The target is peptidoglycan-associated lipoprotein from Alphaproteobacteria.

Target sequence: MATPNLYSPPQFASGPSQVGLRSDVGDRIFFTTDSATLDPRGAGVVDQLAAWMRQYPSTTLRIEGHADERGTRDYNIALGDQRATAIRNRLLQLGIASERLSTVSYGKERPVASGSTPTVWAQNRRAVFVVL

Starting minibinder: MTEEQYEKYRRLFAEAVRVKRNDGSPAEADELERKLRELRAAFPGDAEAERRIKNMRAVIEEIRERNRRAAQ

This is the structural model for those sequences.
């Protein structure tokens, strides 16, 4: 080794994969009813996601927006789109290149939990990060 | 907010996102703002209503920002 090692350890250790993202950062965030606003916890997860993507610069991400069952299909497609867009916009502000990001909304069509209870609805009000 | 007011909000929000997705014009953004003002006049002014207003305005601003960039 001809040069001094000035290397700082990487912040994330699990690798540039869906499993690595889930382990190092998490693969989803949640929203309150009828909202696409990132609360401080969600914003913190997105900030960590940006740092993860900077450490693994060849990764690309699809951001999938979701909603619970209440309301029309059109409304929920729109809400999911706004949830995914909010995350994309924050990643752009944090310096992630636009070509590394895509969004899709599934509205209420892809529930993670079934039923008509507040607990089920809370699980479905989410955005999911998918490493491509 | 009444059930009727809430349904009007949901329809307007969906309209706003459709206008955004279809590269809506400044005139379309202005019309959305007018409809939002009418809807807001009927809202009870609580925190939930204000959050919904903020969410809708964010969509309208996305339309306006795209048009500002296109005009450069």
């Amino acid at each position: 080794m001809a040069t001094p090692n000035l290397y700082s350890p990487p912040q994330f250790a699990s690798g540039p994969s869906q499993v690595g993202l889930r382990s190092d950062v998490g693969d989803r965030i949640f929203f309150t009813t009828d909202s696409a606003t990132l609360d401080p916890r969600g914003a913190g997860v997105v900030d960590q996601l940006a740092a993860w993507m900077r450490q693994y610069p060849s990764t690309t991400l699809r951001i999938e927006g979701h909603a619970d069952e209440r309301g029309t299909r059109d409304y929920n497609i729109a809400l999911g789109d706004q949830r995914a867009t909010a995350i994309r916009n924050r990643l752009l502000q944090l310096g992630i290149a636009s070509e590394r990001l895509s969004t899709v909304s599934y509205g209420k069509e892809r529930p993670v939990a079934s039923g008509s209870t507040p607990t089920v609805w809370a699980q479905n009000r989410r955005a999911v990060f998918v490493v491509l | 907010m009444t059930e009727e007011q809430y349904e009007k909000y949901r329809r307007l929000f969906a309209e706003a996102v459709r206008v955004k997705r279809n590269d809506g014009s400044p005139a379309e953004a202005d019309e959305l703002e007018r409809k939002l003002r009418e809807l807001r006049a009927a809202f009870p002014g609580d925190a939930e209503a204000e959050r919904r207003i903020k969410n809708m305005r964010a969509v309208i601003e996305e339309i306006r920002e795209r048009n500002r960039r296109a005009a450069q």

All structures and outcomes here are model predictions, so experiments might show something different.

## Mutant 1: p.Lys20Arg and p.Arg51Lys

The variant with p.Lys20Arg and p.Arg51Lys, set against the starting design, is predicted to be a far stronger binder. The start has no reliable placement on the target. Now Arg20, in the binder's first helix, forms a salt bridge with target Asp81, hydrogen bonds to Gln82 and Thr85, and rests against Thr85. Lys51, in the third helix, makes no lasting contact.

Arginine's broad guanidinium group suits such a polar cluster, though neither mutation is tested alone. This mutant becomes the running best.

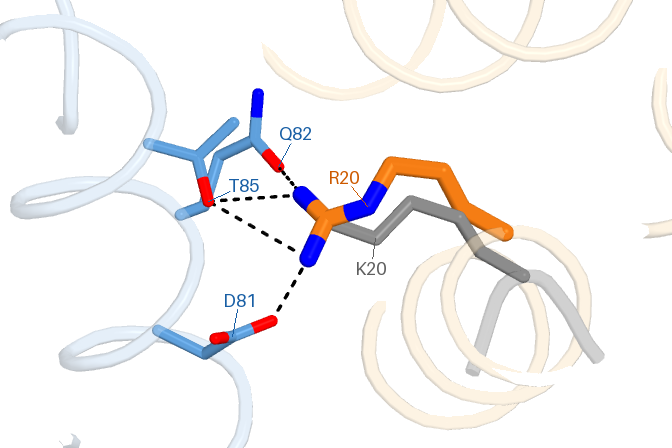
Close-up of p.Lys20Arg, with the old side chain in gray, the new one in orange, and target Asp81, Gln82 and Thr85 in blue. Dashes in these pictures mark polar contacts in a single prediction; some don't hold up in repeat predictions, and the text doesn't count them.

## Mutant 2: p.Tyr9His

Were the binder to take on p.Tyr9His, the expected result would be a large loss of binding. Tyr9, in the first helix, only grazes target Asp34 and Tyr75, and histidine keeps neither contact. The binder shifts, and Asp34 loses its hydrogen bond and packing with binder Tyr6, along with its salt bridge to Arg10. The larger ring may help position these neighbors.

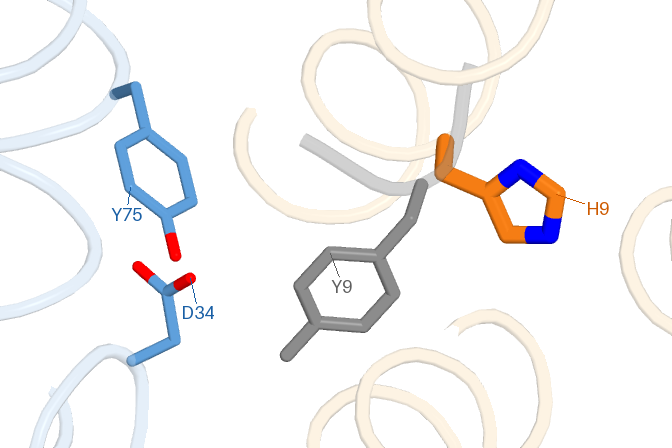
Position 9 with p.Tyr9His, near target Asp34 and Tyr75.

## Mutant 3: p.Phe13Asn and p.Glu62Asn

The form carrying p.Phe13Asn and p.Glu62Asn is predicted to grip the target far less tightly. In the running best, first-helix Phe13 nestles against target Tyr75, Ala78, Leu79 and Gln82, while third-helix Glu62 hydrogen bonds to Gln82 and Asn89. The mutant has no dependable docking position. Small, polar asparagine seems ill suited to Phe13's largely hydrophobic patch, but either mutation could contribute.

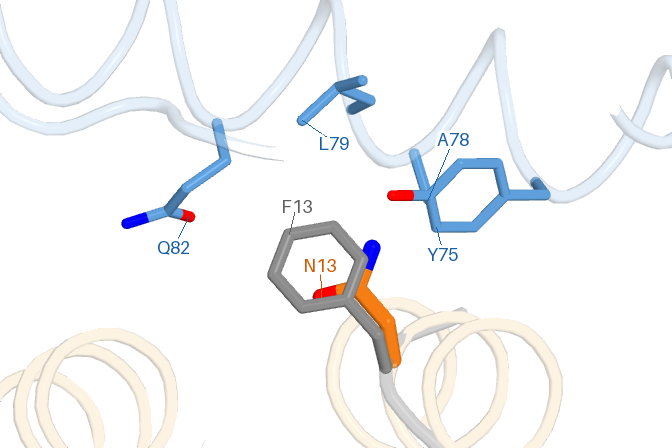
The p.Phe13Asn variant laid onto the earlier pose, with target Tyr75, Ala78, Leu79 and Gln82.

## Mutant 4: p.Phe13Leu and p.Glu62Gln

Together, p.Phe13Leu and p.Glu62Gln sharply weaken predicted binding. These are gentler swaps: leucine stays hydrophobic, and glutamine keeps glutamate's length without its charge. Even so, the binder no longer settles on the target, and the pairing leaves the cause open.

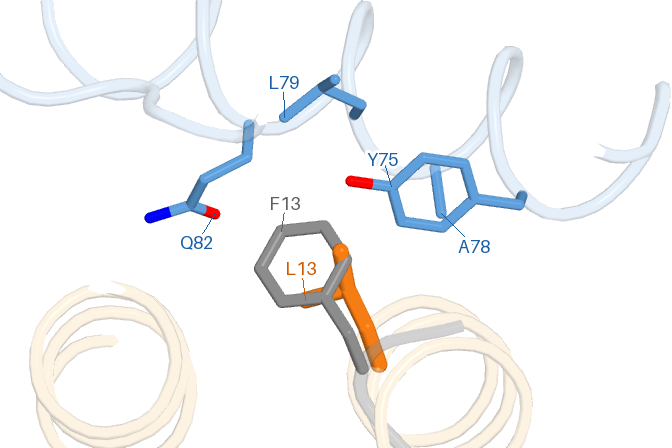
Close-up of p.Phe13Leu beside target Tyr75, Ala78, Leu79 and Gln82.

## Mutant 5: p.Val59Thr

Let's talk about p.Val59Thr. It badly hurts predicted binding. Val59, in the third helix, leans on target Gln82, and with threonine the binder's placement becomes uncertain. The two side chains are similarly shaped, so the likely cost is putting a hydroxyl where a methyl group was packed.

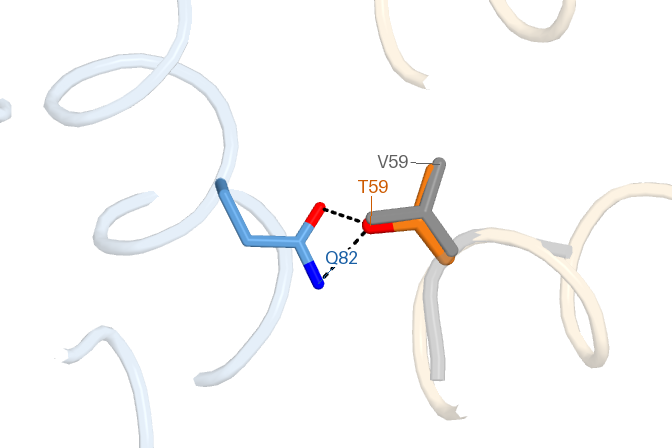
The p.Val59Thr mutation next to target Gln82.

## Mutant 6: p.Phe13Leu

The p.Phe13Leu variant, set against the running best, is a much weaker binder in the model. This mutation alone is enough to leave the binder without a clear pose. Hydrophobicity is apparently insufficient here: spanning the target patch from Tyr75 to Gln82 probably takes a broad, flat ring.

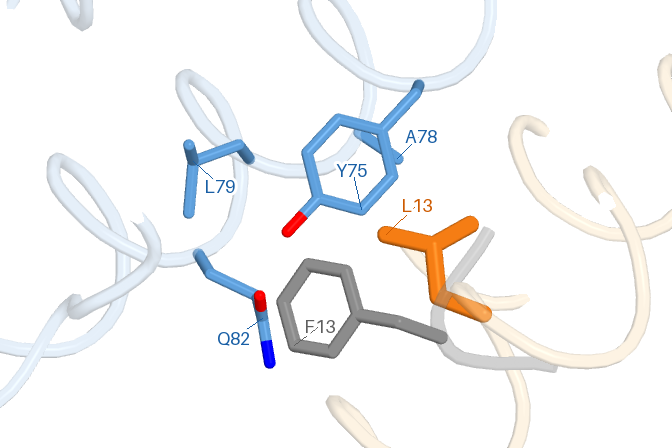
Position 13 with p.Phe13Leu, facing target Tyr75, Ala78, Leu79 and Gln82.

## Mutant 7: p.Arg20Asn

With p.Arg20Asn, the predicted result is a steep loss of binding. No reliable pose remains. Asparagine can hydrogen bond, but it has no charge to pair with target Asp81 and is probably too short to reproduce arginine's contacts with Gln82 and Thr85.

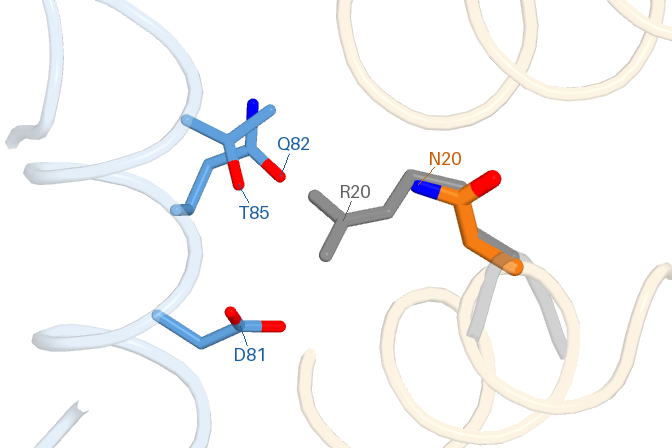
Close-up of p.Arg20Asn with target Asp81, Gln82 and Thr85.

## Mutant 8: p.Arg10Val

The p.Arg10Val form is expected to hold the target much more loosely. Arg10, in the first helix, makes a salt bridge to Asp34 in a target loop and lies against Tyr75 in a target helix. Valine offers neither the charge nor the reach, which may be why the model cannot place this mutant with confidence.

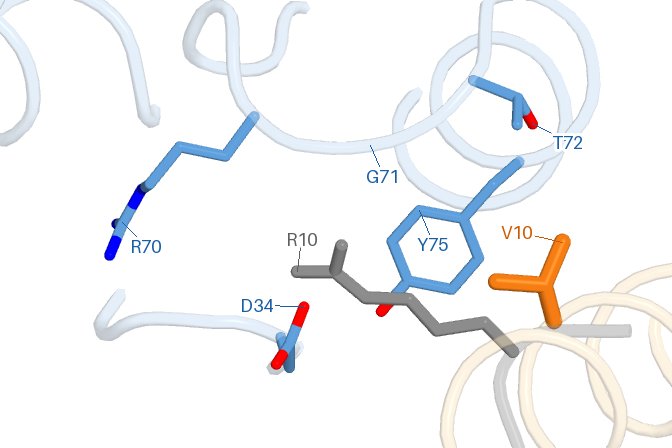
The p.Arg10Val mutation among target Asp34, Arg70, Gly71, Thr72 and Tyr75.

## Mutant 9: p.Arg10Ser and p.Glu62Thr

Combining p.Arg10Ser and p.Glu62Thr greatly weakens computed binding, and the docking becomes uncertain. Both replace long, charged side chains with short hydroxyl-bearing ones. That plausibly pulls position 10 away from target Asp34 and Tyr75, and position 62 away from Gln82 and Asn89, though their effects are not separated here.

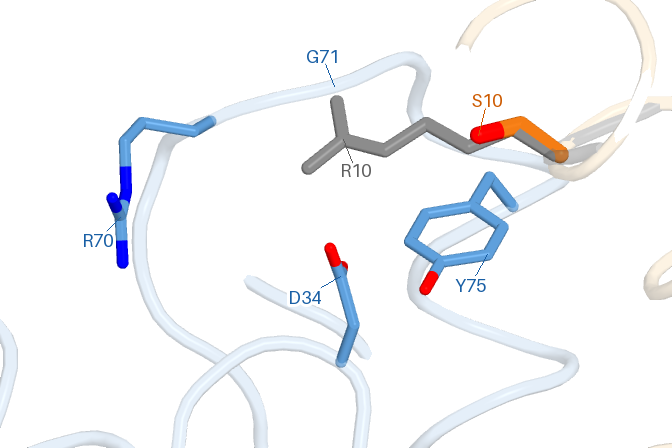
The p.Arg10Ser variant overlaid on the earlier pose, with target Asp34, Arg70, Gly71 and Tyr75.

## Mutant 10: p.Arg20Tyr

Consider p.Arg20Tyr. It hurts predicted binding severely, leaving no trustworthy pose. Tyrosine is large and can hydrogen bond, but it is rigid and cannot form a salt bridge with target Asp81. Taken with the asparagine result, this suggests the site wants positive charge as well as reach.

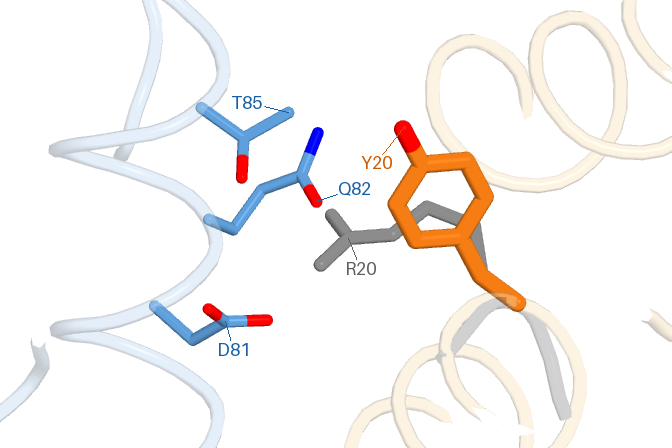
The p.Arg20Tyr variant laid onto the earlier pose, with target Asp81, Gln82 and Thr85.

## Mutant 11: p.Tyr6His

The p.Tyr6His variant, compared with the running best, is predicted to be a stronger binder. Tyr6, early in the first helix, both hydrogen bonds to target Asp34 and presses against it. His6 keeps only the hydrogen bond. A smaller polar ring may sit more comfortably by the carboxylate, but the contacts alone don't explain the gain. The mutation joins the running best.

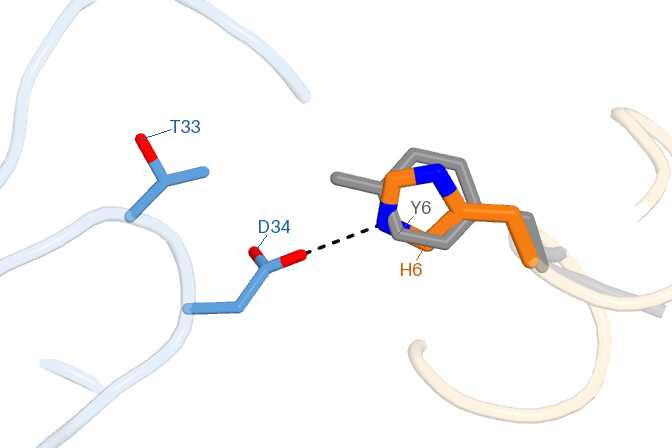
Close-up of p.Tyr6His beside target Thr33 and Asp34.

## Mutant 12: p.Val59Thr

Were the binder, now carrying His6, to take on p.Val59Thr, the result would be a large predicted loss of binding. As before, the pose becomes unreliable, strengthening the case for a nonpolar side chain against target Gln82.

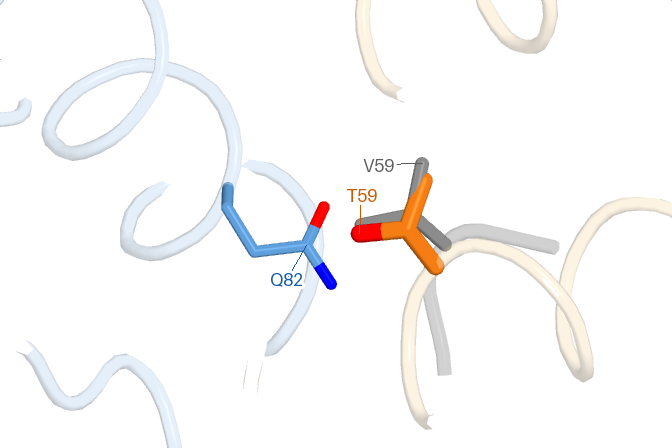
Position 59 with p.Val59Thr, opposite target Gln82.

## Mutant 13: p.Arg10Ser

The p.Arg10Ser form grips the target far less tightly in the prediction. It finds no settled position, even with Glu62 intact. Polar serine and nonpolar valine thus fare alike, suggesting that target Asp34 and Tyr75 call for arginine's charge and length.

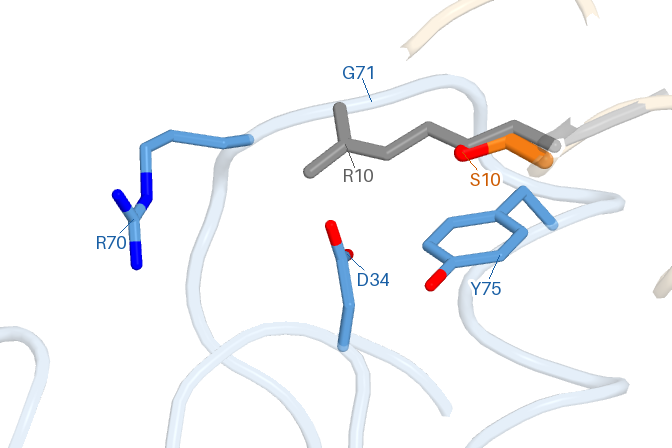
The p.Arg10Ser variant superimposed on the earlier pose, near target Asp34, Arg70, Gly71 and Tyr75.

## Mutant 14: p.Asn55Leu

The p.Asn55Leu mutation weakens modelled binding drastically. Asn55, in the third helix, hydrogen bonds to the backbone of target loop residues Asp34 and Ala36. Leucine is about the same size but has no polar group to offer that backbone, a likely reason the binder loses its defined pose.

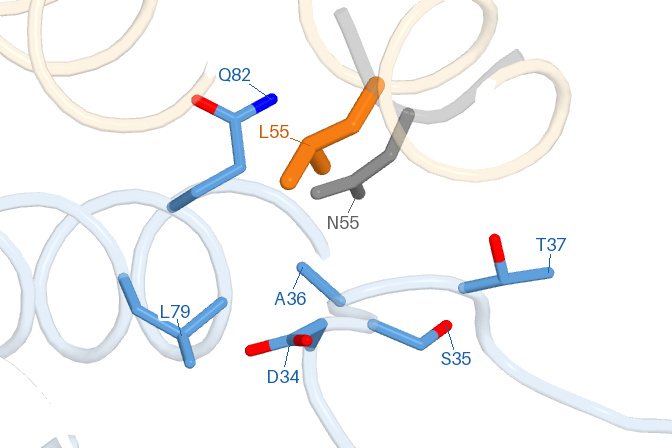
Close-up of p.Asn55Leu with target Asp34, Ser35, Ala36, Thr37, Leu79 and Gln82.

## Mutant 15: p.Arg52His

Let's talk about p.Arg52His. It helps predicted binding. Arg52, in the third helix, sits against target Asp34 and forms a salt bridge with it, whereas His52 keeps only the packing. Binder His6 also loses its hydrogen bond to Asp34, while Lys51 gains one to the backbone of target Thr33.

With binder Arg10 already paired to Asp34, another positive charge may be dispensable, and a compact ring may let the helix fit the loop better. This mutant is the new running best.

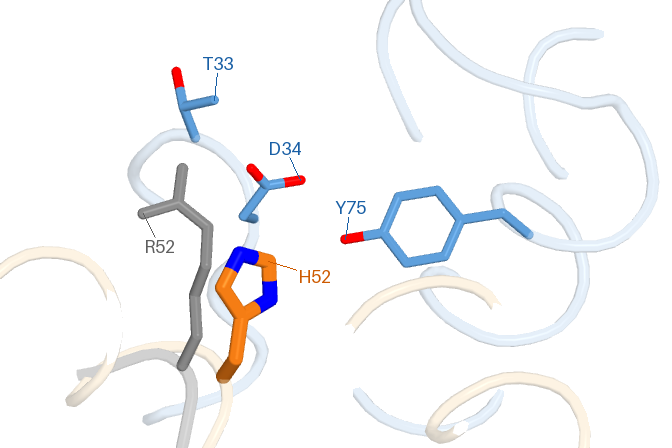
The p.Arg52His mutation near target Thr33, Asp34 and Tyr75.

## Mutant 16: p.Asn55Tyr

Set against the running best, the p.Asn55Tyr variant is predicted to bind far more weakly. Its placement is uncertain. Tyrosine has a hydroxyl, but at the tip of a bulky ring. Like leucine, it probably cannot copy the short amide's bonds to the target backbone at Asp34 and Ala36.

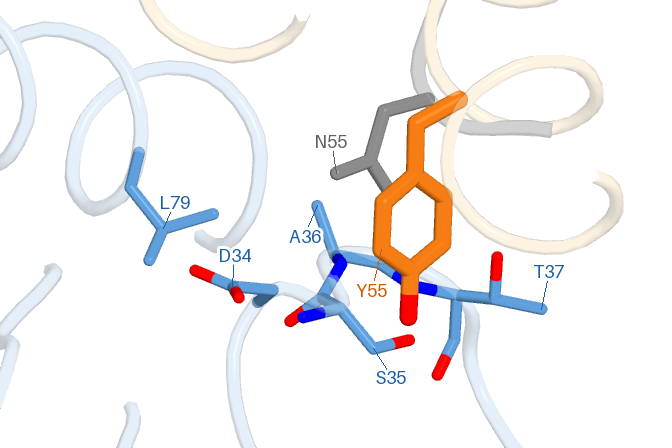
The p.Asn55Tyr variant laid onto the earlier pose, with target Asp34, Ser35, Ala36, Thr37 and Leu79.

## Mutant 17: p.Phe43Val and p.Glu62Gln

If the binder takes on p.Phe43Val and p.Glu62Gln, the expected result is an improvement in binding. Position 43, in a binder loop, has no lasting target contact before or after. Gln62 gives up glutamate's hydrogen bonds and merely brushes target Gln82, Thr85 and Asn89. Elsewhere, hydrogen bonds return between binder His6 and target Asp34, and between binder Arg20 and target Thr85.

Neither mutation can be credited alone, but Glu62's bonds appear dispensable. Both are carried into the running best.

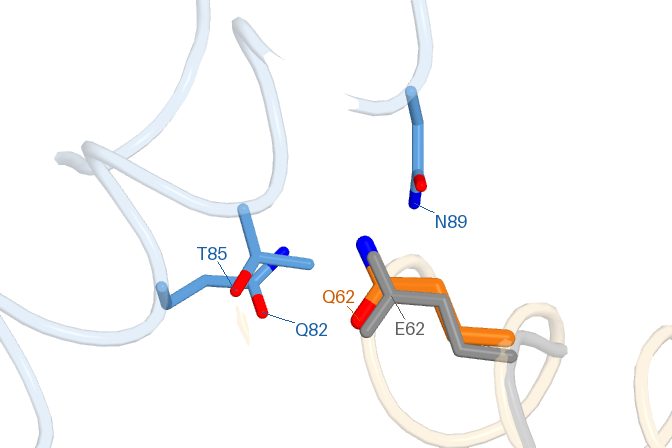
Close-up of p.Glu62Gln with target Gln82, Thr85 and Asn89.

## Mutant 18: p.Ala58Ser and p.Val59Ile

The form with p.Ala58Ser and p.Val59Ile is computed to grip the target much less tightly. Locally, little changes in the third helix: Ser58 skims target Gln82 as alanine does, and Ile59 rests on it as valine does. However, binder Lys51 loses its hydrogen bond to the target's Thr33 backbone. Added bulk may nudge the helix, but the contacts don't fully explain so large a drop.

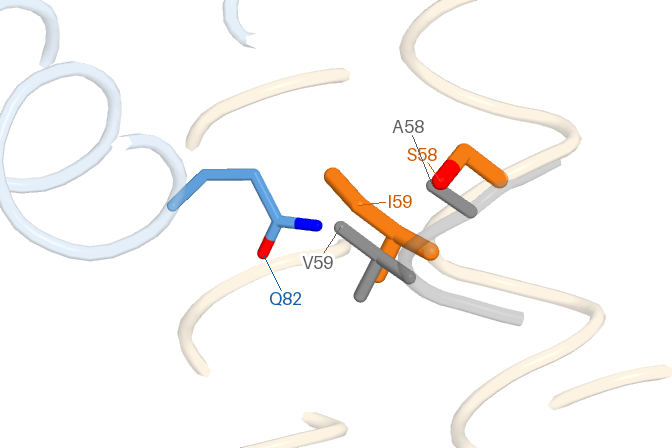
The p.Val59Ile and p.Ala58Ser mutations beside target Gln82.

## What this target wants

The best design overall is mutant 17, predicted to bind far better than the start and with a confidently modelled interface. It carries p.Tyr6His, p.Lys20Arg, p.Phe43Val, p.Arg51Lys, p.Arg52His and p.Glu62Gln.

Final sequence: MTEEQHEKYRRLFAEAVRVRRNDGSPAEADELERKLRELRAAVPGDAEAEKHIKNMRAVIEQIRERNRRAAQ

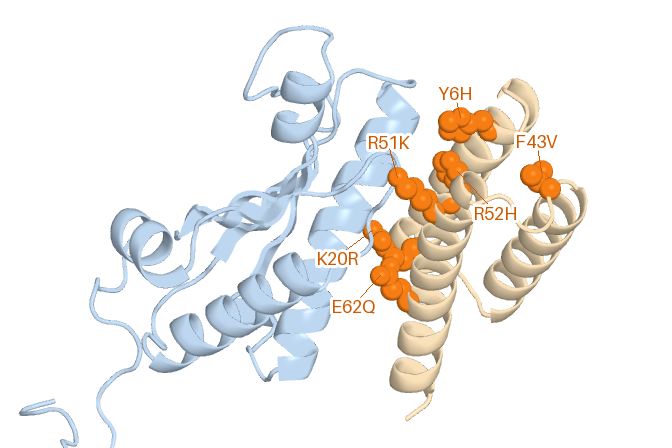
The final complex, with the target in pale blue, the binder in pale orange, and side chains that differ from the start as orange spheres.

On the binder's first helix, the predictions favor an aromatic ring flanked by long, positive side chains. Phe13 covers target Tyr75, Ala78, Leu79 and Gln82, with Arg10 pairing with Asp34 on one side and Arg20 engaging Asp81, Gln82 and Thr85 on the other. Binder Val17 adds packing against target Ala78 and Asp81, and Arg21 a salt bridge to Asp81, though neither is varied here.

Around the target's Asp34 loop, they favor compact polar side chains on the binder: histidines at 6 and 52, and Asn55 bonding to the backbone and resting on Ser35. Binder Lys51 reaches the Thr33 backbone, while small, nonpolar Val59 meets target Gln82.

The predictions argue against shrinking binder Phe13 or Tyr9, swapping Arg10 or Arg20 for uncharged residues, replacing Asn55 with something greasy or bulky, making position 59 polar, or enlarging 58 and 59 together.